The target is phosphohistidine phosphatase from Austwickia.

Target sequence: MTDIPRVLVLIRHAEAVPFSREGDAQRALTESGRAVARALGERLSREGVRADLMICSPAVRTVQTCEELRRGGLQVQDLWGEQSLYDADVEDVVDAIREVPDDVRTLVVLGHAPGVPGVVAGVEDHCDQGGEPLHRRIEVWPPAGVGVVVHEGSWAAFPDSSSAVVMLQRPPDRL

Starting minibinder sequence: SIVEEVKKQKEEIKKIAPGSELAWLAHLAFAQVVKYYKKGNKKMFEKLVRLFKKVYKGFLEKI

Folding the sequences together gives this model.
Amino acid sequence: MTDIPRVLVLIRHAEAVPFSREGDAQRALTESGRAVARALGERLSREGVRADLMICSPAVRTVQTCEELRRGGLQVQDLWGEQSLYDADVEDVVDAIREVPDDVRTLVVLGHAPGVPGVVAGVEDHCDQGGEPLHRRIEVWPPAGVGVVVHEGSWAAFPDSSSAVVMLQRPPDRL
Amino acid sequence: SIVEEVKKQKEEIKKIAPGSELAWLAHLAFAQVVKYYKKGNKKMFEKLVRLFKKVYKGFLEKI
Repeated sequence: MTDIPRVLVLIRHAEAVPFSREGDAQRALTESGRAVARALGERLSREGVRADLMICSPAVRTVQTCEELRRGGLQVQDLWGEQSLYDADVEDVVDAIREVPDDVRTLVVLGHAPGVPGVVAGVEDHCDQGGEPLHRRIEVWPPAGVGVVVHEGSWAAFPDSSSAVVMLQRPPDRL
Repeated sequence: SIVEEVKKQKEEIKKIAPGSELAWLAHLAFAQVVKYYKKGNKKMFEKLVRLFKKVYKGFLEKI
């Protein structure tokens, strides 16, 4: 029986407008943000990425990022809206990941800074992969930035010594 | 060498299963193997080789 590692793809939402009269949760993607998110979906699809589950903050900008990723070709079998990912710290994101069923082999988490980049940085530190100060690694994540983590154990044990960051990737150019 | 062996196995996956998630994971794992080999980080090198081999074993079981 193969024990192929589970895959976690963490994505910070694409570029959003700075303000919304309807409140922060209602800030929408910019035109450039939509184009970049769609290009990211095309790249992930071309690379063979398929999400068994995407967990997504309910903010408009993350929902719109999800929509553009899927329009770009990213296949998503199941989608959970997770309120706890909105304005999340690192522990909130980790807690959400730990609730994911183990039959999810490829998990996509679509959320916000600092929580999303903080999880990736935390795995780096746990596994002695970090080289720069933690805060700088979190701050340098652009909108639509991507981190890829592999994890061999149960999601409930994430992160542990079986976890490793295998990619940090800047967003693609817009289409 | 181990790096050359891993490289050949990565290319085998890409040839037989292009555009697959396994080919993508193999590419990512191999990139990390090379990174930590060049840095001289034995602990991470060995961990990423082990990770790669699990991906390769999974590929062999699917063909």

All structures and effects on binding described here are computed, not measured.

## Trial 1: positions 36, 41 and 48

Tyr36→Ile + Asn41→Leu + Leu48→Gly is predicted to weaken binding greatly, so the starting design remains the incumbent. The variant has no reliable placement on the target. Isoleucine cannot reproduce the tyrosine's hydrogen bond to target Gln129, and glycine may destabilize the binder's third helix, but these effects cannot be separated.

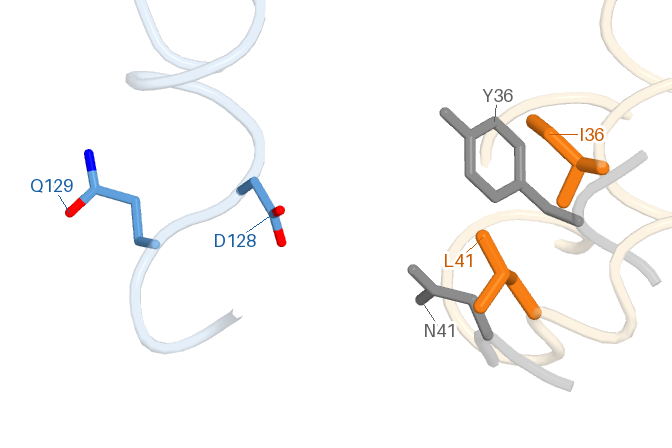
Tyr36→Ile + Asn41→Leu near target Asp128 and Gln129, with old side chains gray, new ones orange and target residues blue. Here and below, any dashes link polar atoms that lie close in one sampled model; the discussion ignores those that don't recur across predictions.

## Trial 2: positions 47 and 51

The Lys47→Arg + Leu51→Lys variant is expected to be a much weaker binder, and its binding mode is uncertain. In the incumbent, Lys47 hydrogen-bonds to the target backbone at Ser161 and Ser163, while Leu51 rests against target Pro5 and Val150. Putting a charge on that nonpolar patch is a plausible cost.

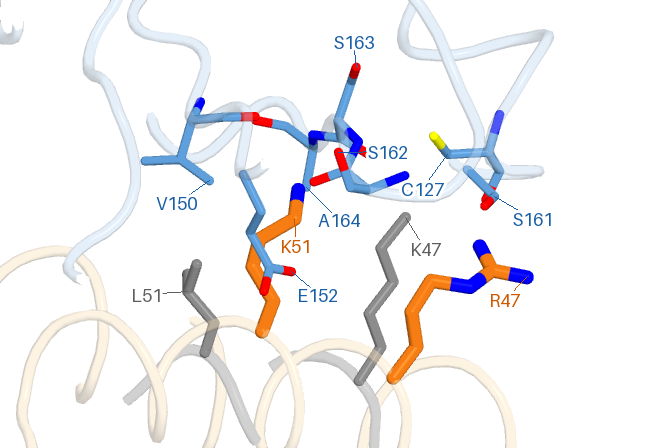
Lys47→Arg + Leu51→Lys, overlaid on the incumbent's pose, near target Val150, Ser161 and Ser163.

## Trial 3: position 32

Gln32→Met alone is predicted to be strongly deleterious. The glutamine lies against target Val166 and hydrogen-bonds to its backbone. Methionine is similar in size but lacks the amide, and the variant finds no dependable pose, suggesting that this bond helps anchor the binder's second helix.

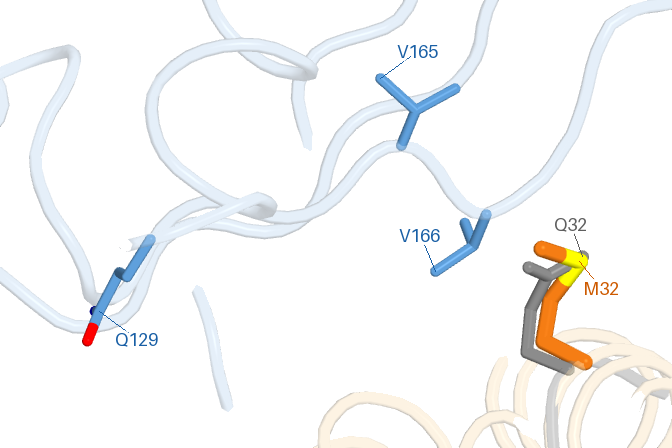
Gln32→Met beside target Gln129, Val165 and Val166.

## Trial 4: positions 6, 21 and 53

Val6→Leu + Glu21→Leu + Lys53→Glu is predicted to strengthen binding and becomes the incumbent. Position 21 trades a hydrogen bond to target Thr106 for light contact with target Glu47, Gly48 and Thr106. Removing a negative charge near Glu47 may help, although the other two mutations could contribute despite having no lasting target contact. Elsewhere, binder Trp24 exchanges target Val7 for Met167, and binder Lys57 and Glu61 reach target Thr2.

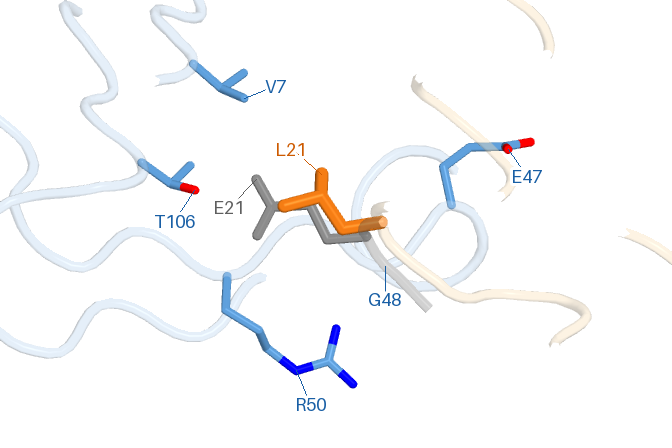
Glu21→Leu near target Glu47, Gly48 and Thr106.

## Trial 5: positions 47 and 61

With Lys47→Leu + Glu61→Ala, the design is expected to be a weaker binder and is set aside. Leucine only grazes the target stretch where lysine bonds to Ser161 and Ser163. Alanine gives up hydrogen bonds to target Thr2. A new salt bridge from binder Arg50 to target Glu152 apparently fails to compensate.

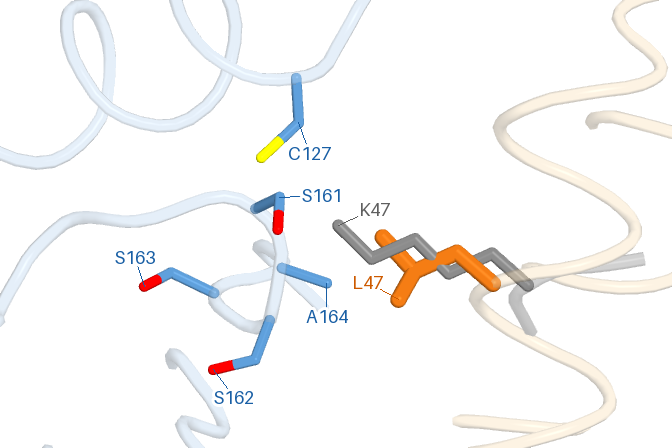
Lys47→Leu beside target Ser161, Ser162 and Ser163.

## Trial 6: positions 32, 36 and 54

Gln32→Trp + Tyr36→Gln + Lys54→Tyr is predicted to weaken binding severely, and no credible complex emerges. The original side chains supply hydrogen bonds to target Val166 and Gln129 and a salt bridge to target Glu152. Given trial 3, losing binder Gln32 could be enough to explain this.

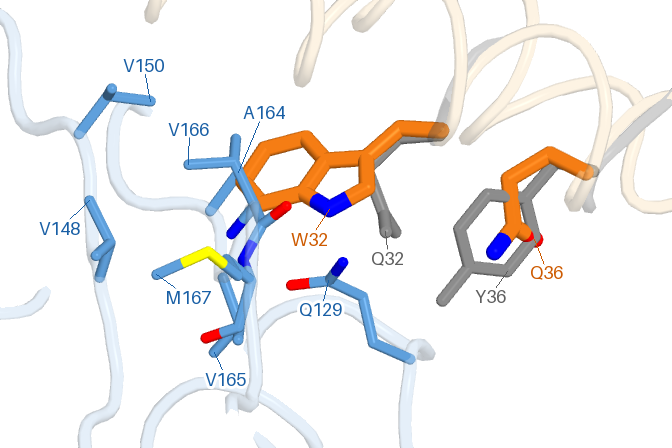
Gln32→Trp + Tyr36→Gln, overlaid on the incumbent's pose, near target Gln129 and Val166.

## Trial 7: position 48

Leu48→Phe is predicted to be beneficial and is carried forward. Leucine only brushes target Ala164 and Val166, whereas phenylalanine settles against target Gln129 and Ala164. Binder Lys43 also regains a salt bridge to target Asp128. This single mutation earns the credit, probably because the larger ring fills space that leucine leaves open.

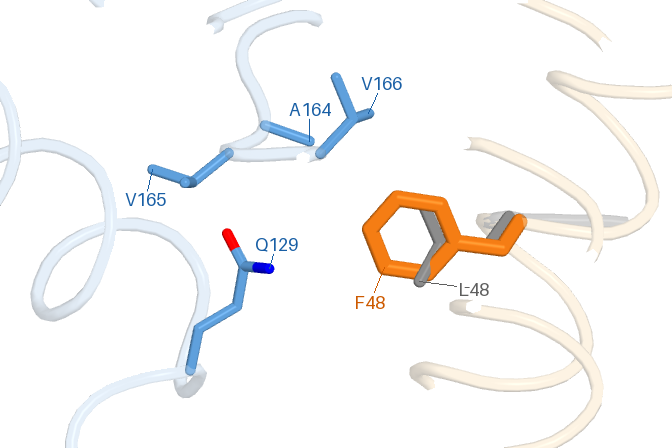
Leu48→Phe among target Gln129, Ala164 and Val166.

## Trial 8: positions 29 and 62

The Ala29→Ile + Lys62→Ser variant is expected to be a stronger binder and takes over as incumbent. Isoleucine just reaches target Val166, while position 62 shifts its faint contact from target Ile4 to Met1. Binder Leu51 adds packing against target Glu152, and binder Glu61 hydrogen-bonds to the backbone of target Met1. These modest adjustments do not reveal which mutation matters.

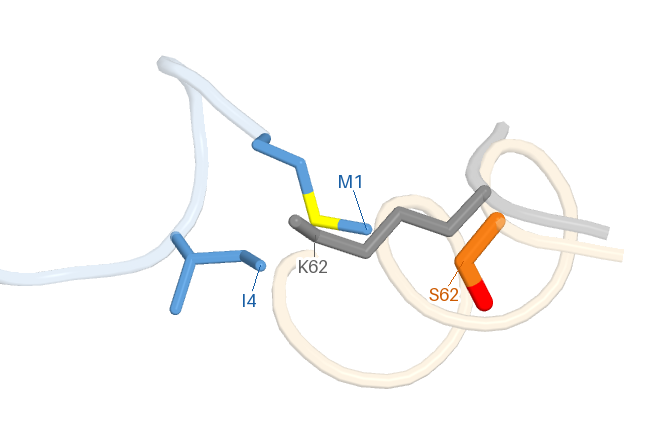
Lys62→Ser near target Met1 and Ile4.

## Trial 9: position 28

Leu28→Arg is predicted to weaken binding sharply. Leucine sits against both Val166 and Met167 of the target, while arginine keeps only Met167. A long, charged side chain probably suits this hydrophobic surface poorly.

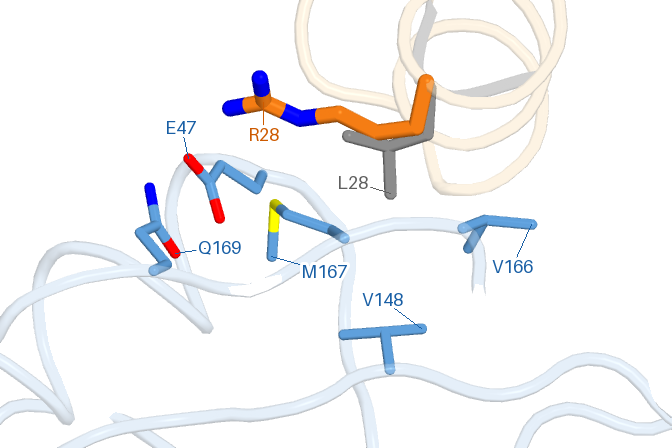
Leu28→Arg near target Val148, Val166 and Met167.

## Trial 10: positions 20, 21 and 51

Ser20→Arg + Leu21→Ser + Leu51→Val is predicted to be deleterious. Arginine gains a hydrogen bond to the backbone of target Arg46, and serine lies against target Gly48. The shorter valine, however, loses target Val150 and scarcely reaches Pro5 and Glu152. That lost packing may outweigh the gains.

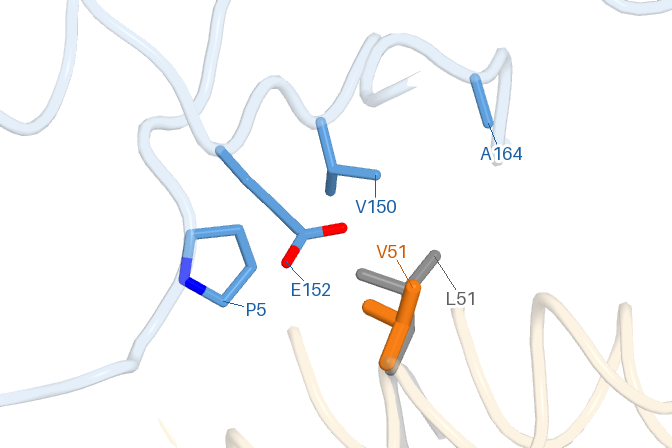
Leu51→Val beside target Pro5, Val150 and Glu152.

## Trial 11: positions 22 and 48

Leu22→Phe + Phe48→Leu is expected to give a weaker binder. Either residue at position 22 contacts target Ile4, but leucine at 48 loosens the fit against target Ala164. Because this reverses the mutation of trial 7, position 48 is the likelier cause.

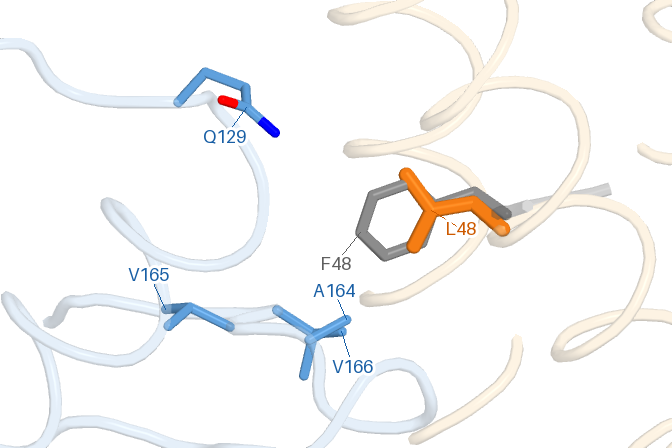
Phe48→Leu near target Gln129, Ala164 and Val166.

## Trial 12: positions 28 and 61

Together, Leu28→His + Glu61→Ile are predicted to be highly deleterious. Histidine retains contact with target Val166 and Met167, while isoleucine loses the hydrogen bond to target Met1. That loss may matter, as may placing a polar ring on nonpolar side chains: keeping a contact need not preserve its value.

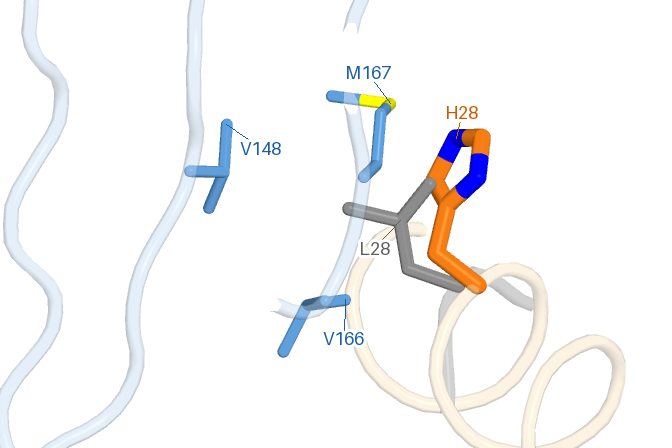
Leu28→His beside target Val148, Val166 and Met167.

## Trial 13: positions 20 and 21

Ser20→Asn + Leu21→Ile is predicted to be neutral, so the incumbent stays. Asparagine, like serine, only skims target Glu47 and Gly48. Isoleucine fits more closely than leucine against target Gly48 and Val49, but the added contact brings no evident net gain.

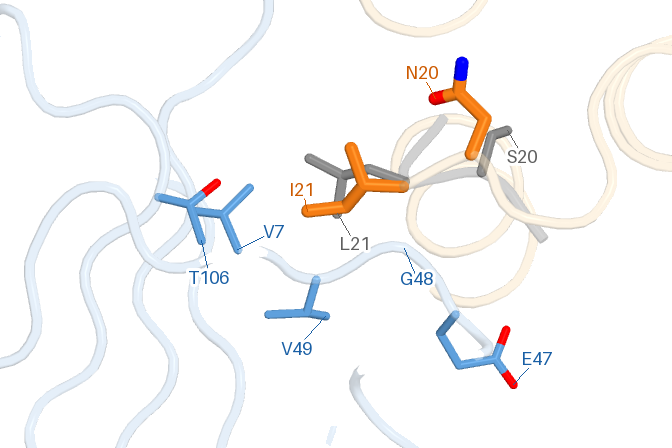
Ser20→Asn + Leu21→Ile near target Glu47, Gly48 and Val49.

## Trial 14: positions 28, 29 and 44

A far weaker binder is expected from Leu28→Ile + Ile29→Arg + Met44→Leu, which cannot be placed on the target with confidence. In the incumbent, positions 28 and 29 adjoin target Val166, and Met44 leans on target Gln129. Altered branching or the new charge could disturb that fit.

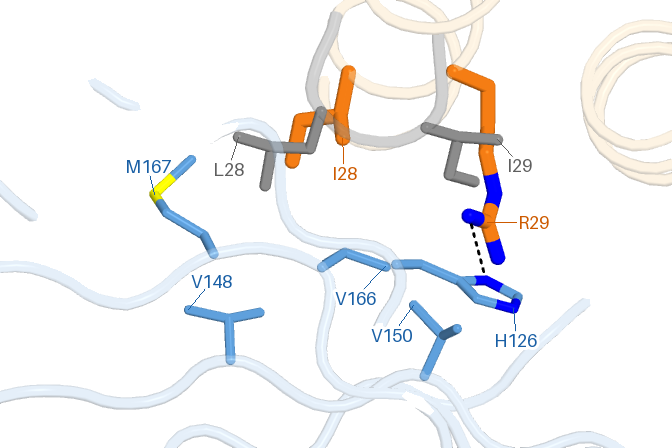
Leu28→Ile + Ile29→Arg near target Val166 and Met167.

## Trial 15: positions 28, 36 and 48

Leu28→Trp + Tyr36→Thr + Phe48→Gln is predicted to weaken binding greatly. Tryptophan keeps target Met167 but loses Val166, so extra bulk does not extend the contact. Threonine and glutamine make no persistent contacts, giving up a light touch on target Gln129 and the packing against target Ala164. Any of these losses could contribute.

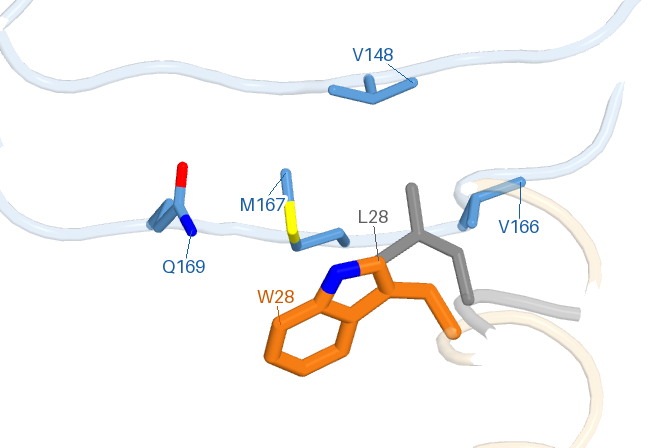
Leu28→Trp near target Val166, Met167 and Gln169.

## Trial 16: positions 20, 25 and 43

The Ser20→Glu + Leu25→Phe + Lys43→Gln variant is expected to be a much weaker binder. Phenylalanine keeps target Val7 and adds Ile4, but glutamine forfeits the salt bridge to target Asp128. Glutamate also brings a negative charge near target Glu47. Poorer electrostatics is one possible explanation, and crowding by the ring is another.

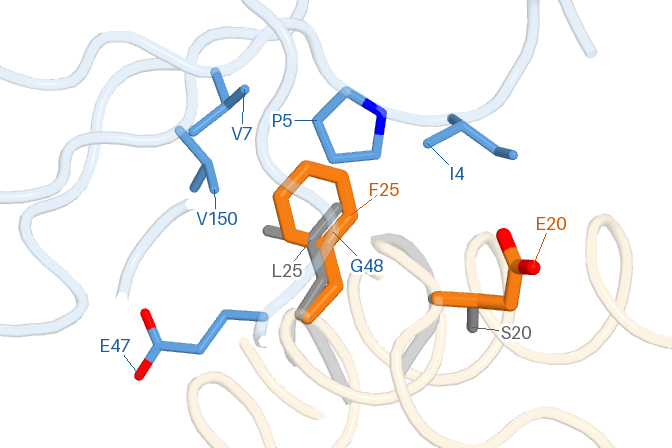
Ser20→Glu + Leu25→Phe near target Ile4, Val7 and Glu47.

## Trial 17: positions 32, 43 and 48

Gln32→Met + Lys43→Ile + Phe48→Val is predicted to be strongly deleterious. Methionine still meets target Val166 but lacks the backbone hydrogen bond. Isoleucine loses the salt bridge to target Asp128, and valine falls short of target Ala164. The outcome agrees with trials 3 and 7, though each mutation's share is unknown.

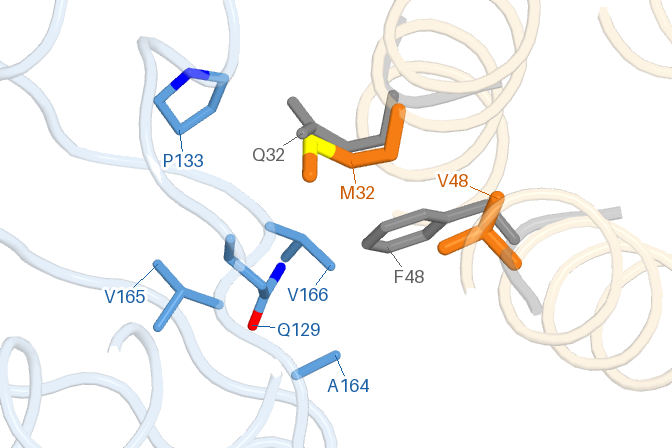
Gln32→Met + Phe48→Val near target Gln129, Ala164 and Val166.

## The resulting design and what the target favors

The best design overall comes from trial 8 and is expected to be a much stronger binder than the start. It carries Val6→Leu + Glu21→Leu + Ala29→Ile + Leu48→Phe + Lys53→Glu + Lys62→Ser.

Final sequence: SIVEELKKQKEEIKKIAPGSLLAWLAHLIFAQVVKYYKKGNKKMFEKFVRLFEKVYKGFLESI

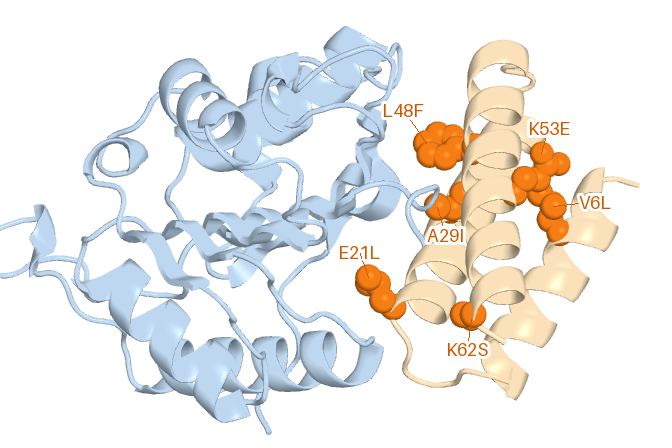
The whole final complex, with the target pale blue, the binder pale orange and side chains that differ from the start as orange spheres.

The predictions favor a closely fitted hydrophobic face. On the binder's second helix, Leu22 and Leu25 meet target Ile4 and Val7, Trp24 lies against target Glu47, Val49, Val148 and Met167, and Leu28 covers target Val166 and Met167. On the third helix, they favor phenylalanine at 48, large enough to reach target Ala164, and leucine at 51 against target Pro5 and Val150.

Around this face, the predictions favor keeping polar side chains that have specific partners. Binder Gln32 and Lys47 hydrogen-bond to the target backbone, as does Glu61. Binder Lys43, Lys54 and Lys57 pair with target Asp128, Glu152 and Asp3, respectively.

Single mutations give the clearest guidance: keep glutamine over methionine at 32, leucine over arginine at 28, and phenylalanine over leucine at 48. Combined mutations suggest, less firmly, avoiding other replacements of binder Leu28, a shorter or charged residue at 51, acidic residues at 20 and 21, and the loss of the interface lysines.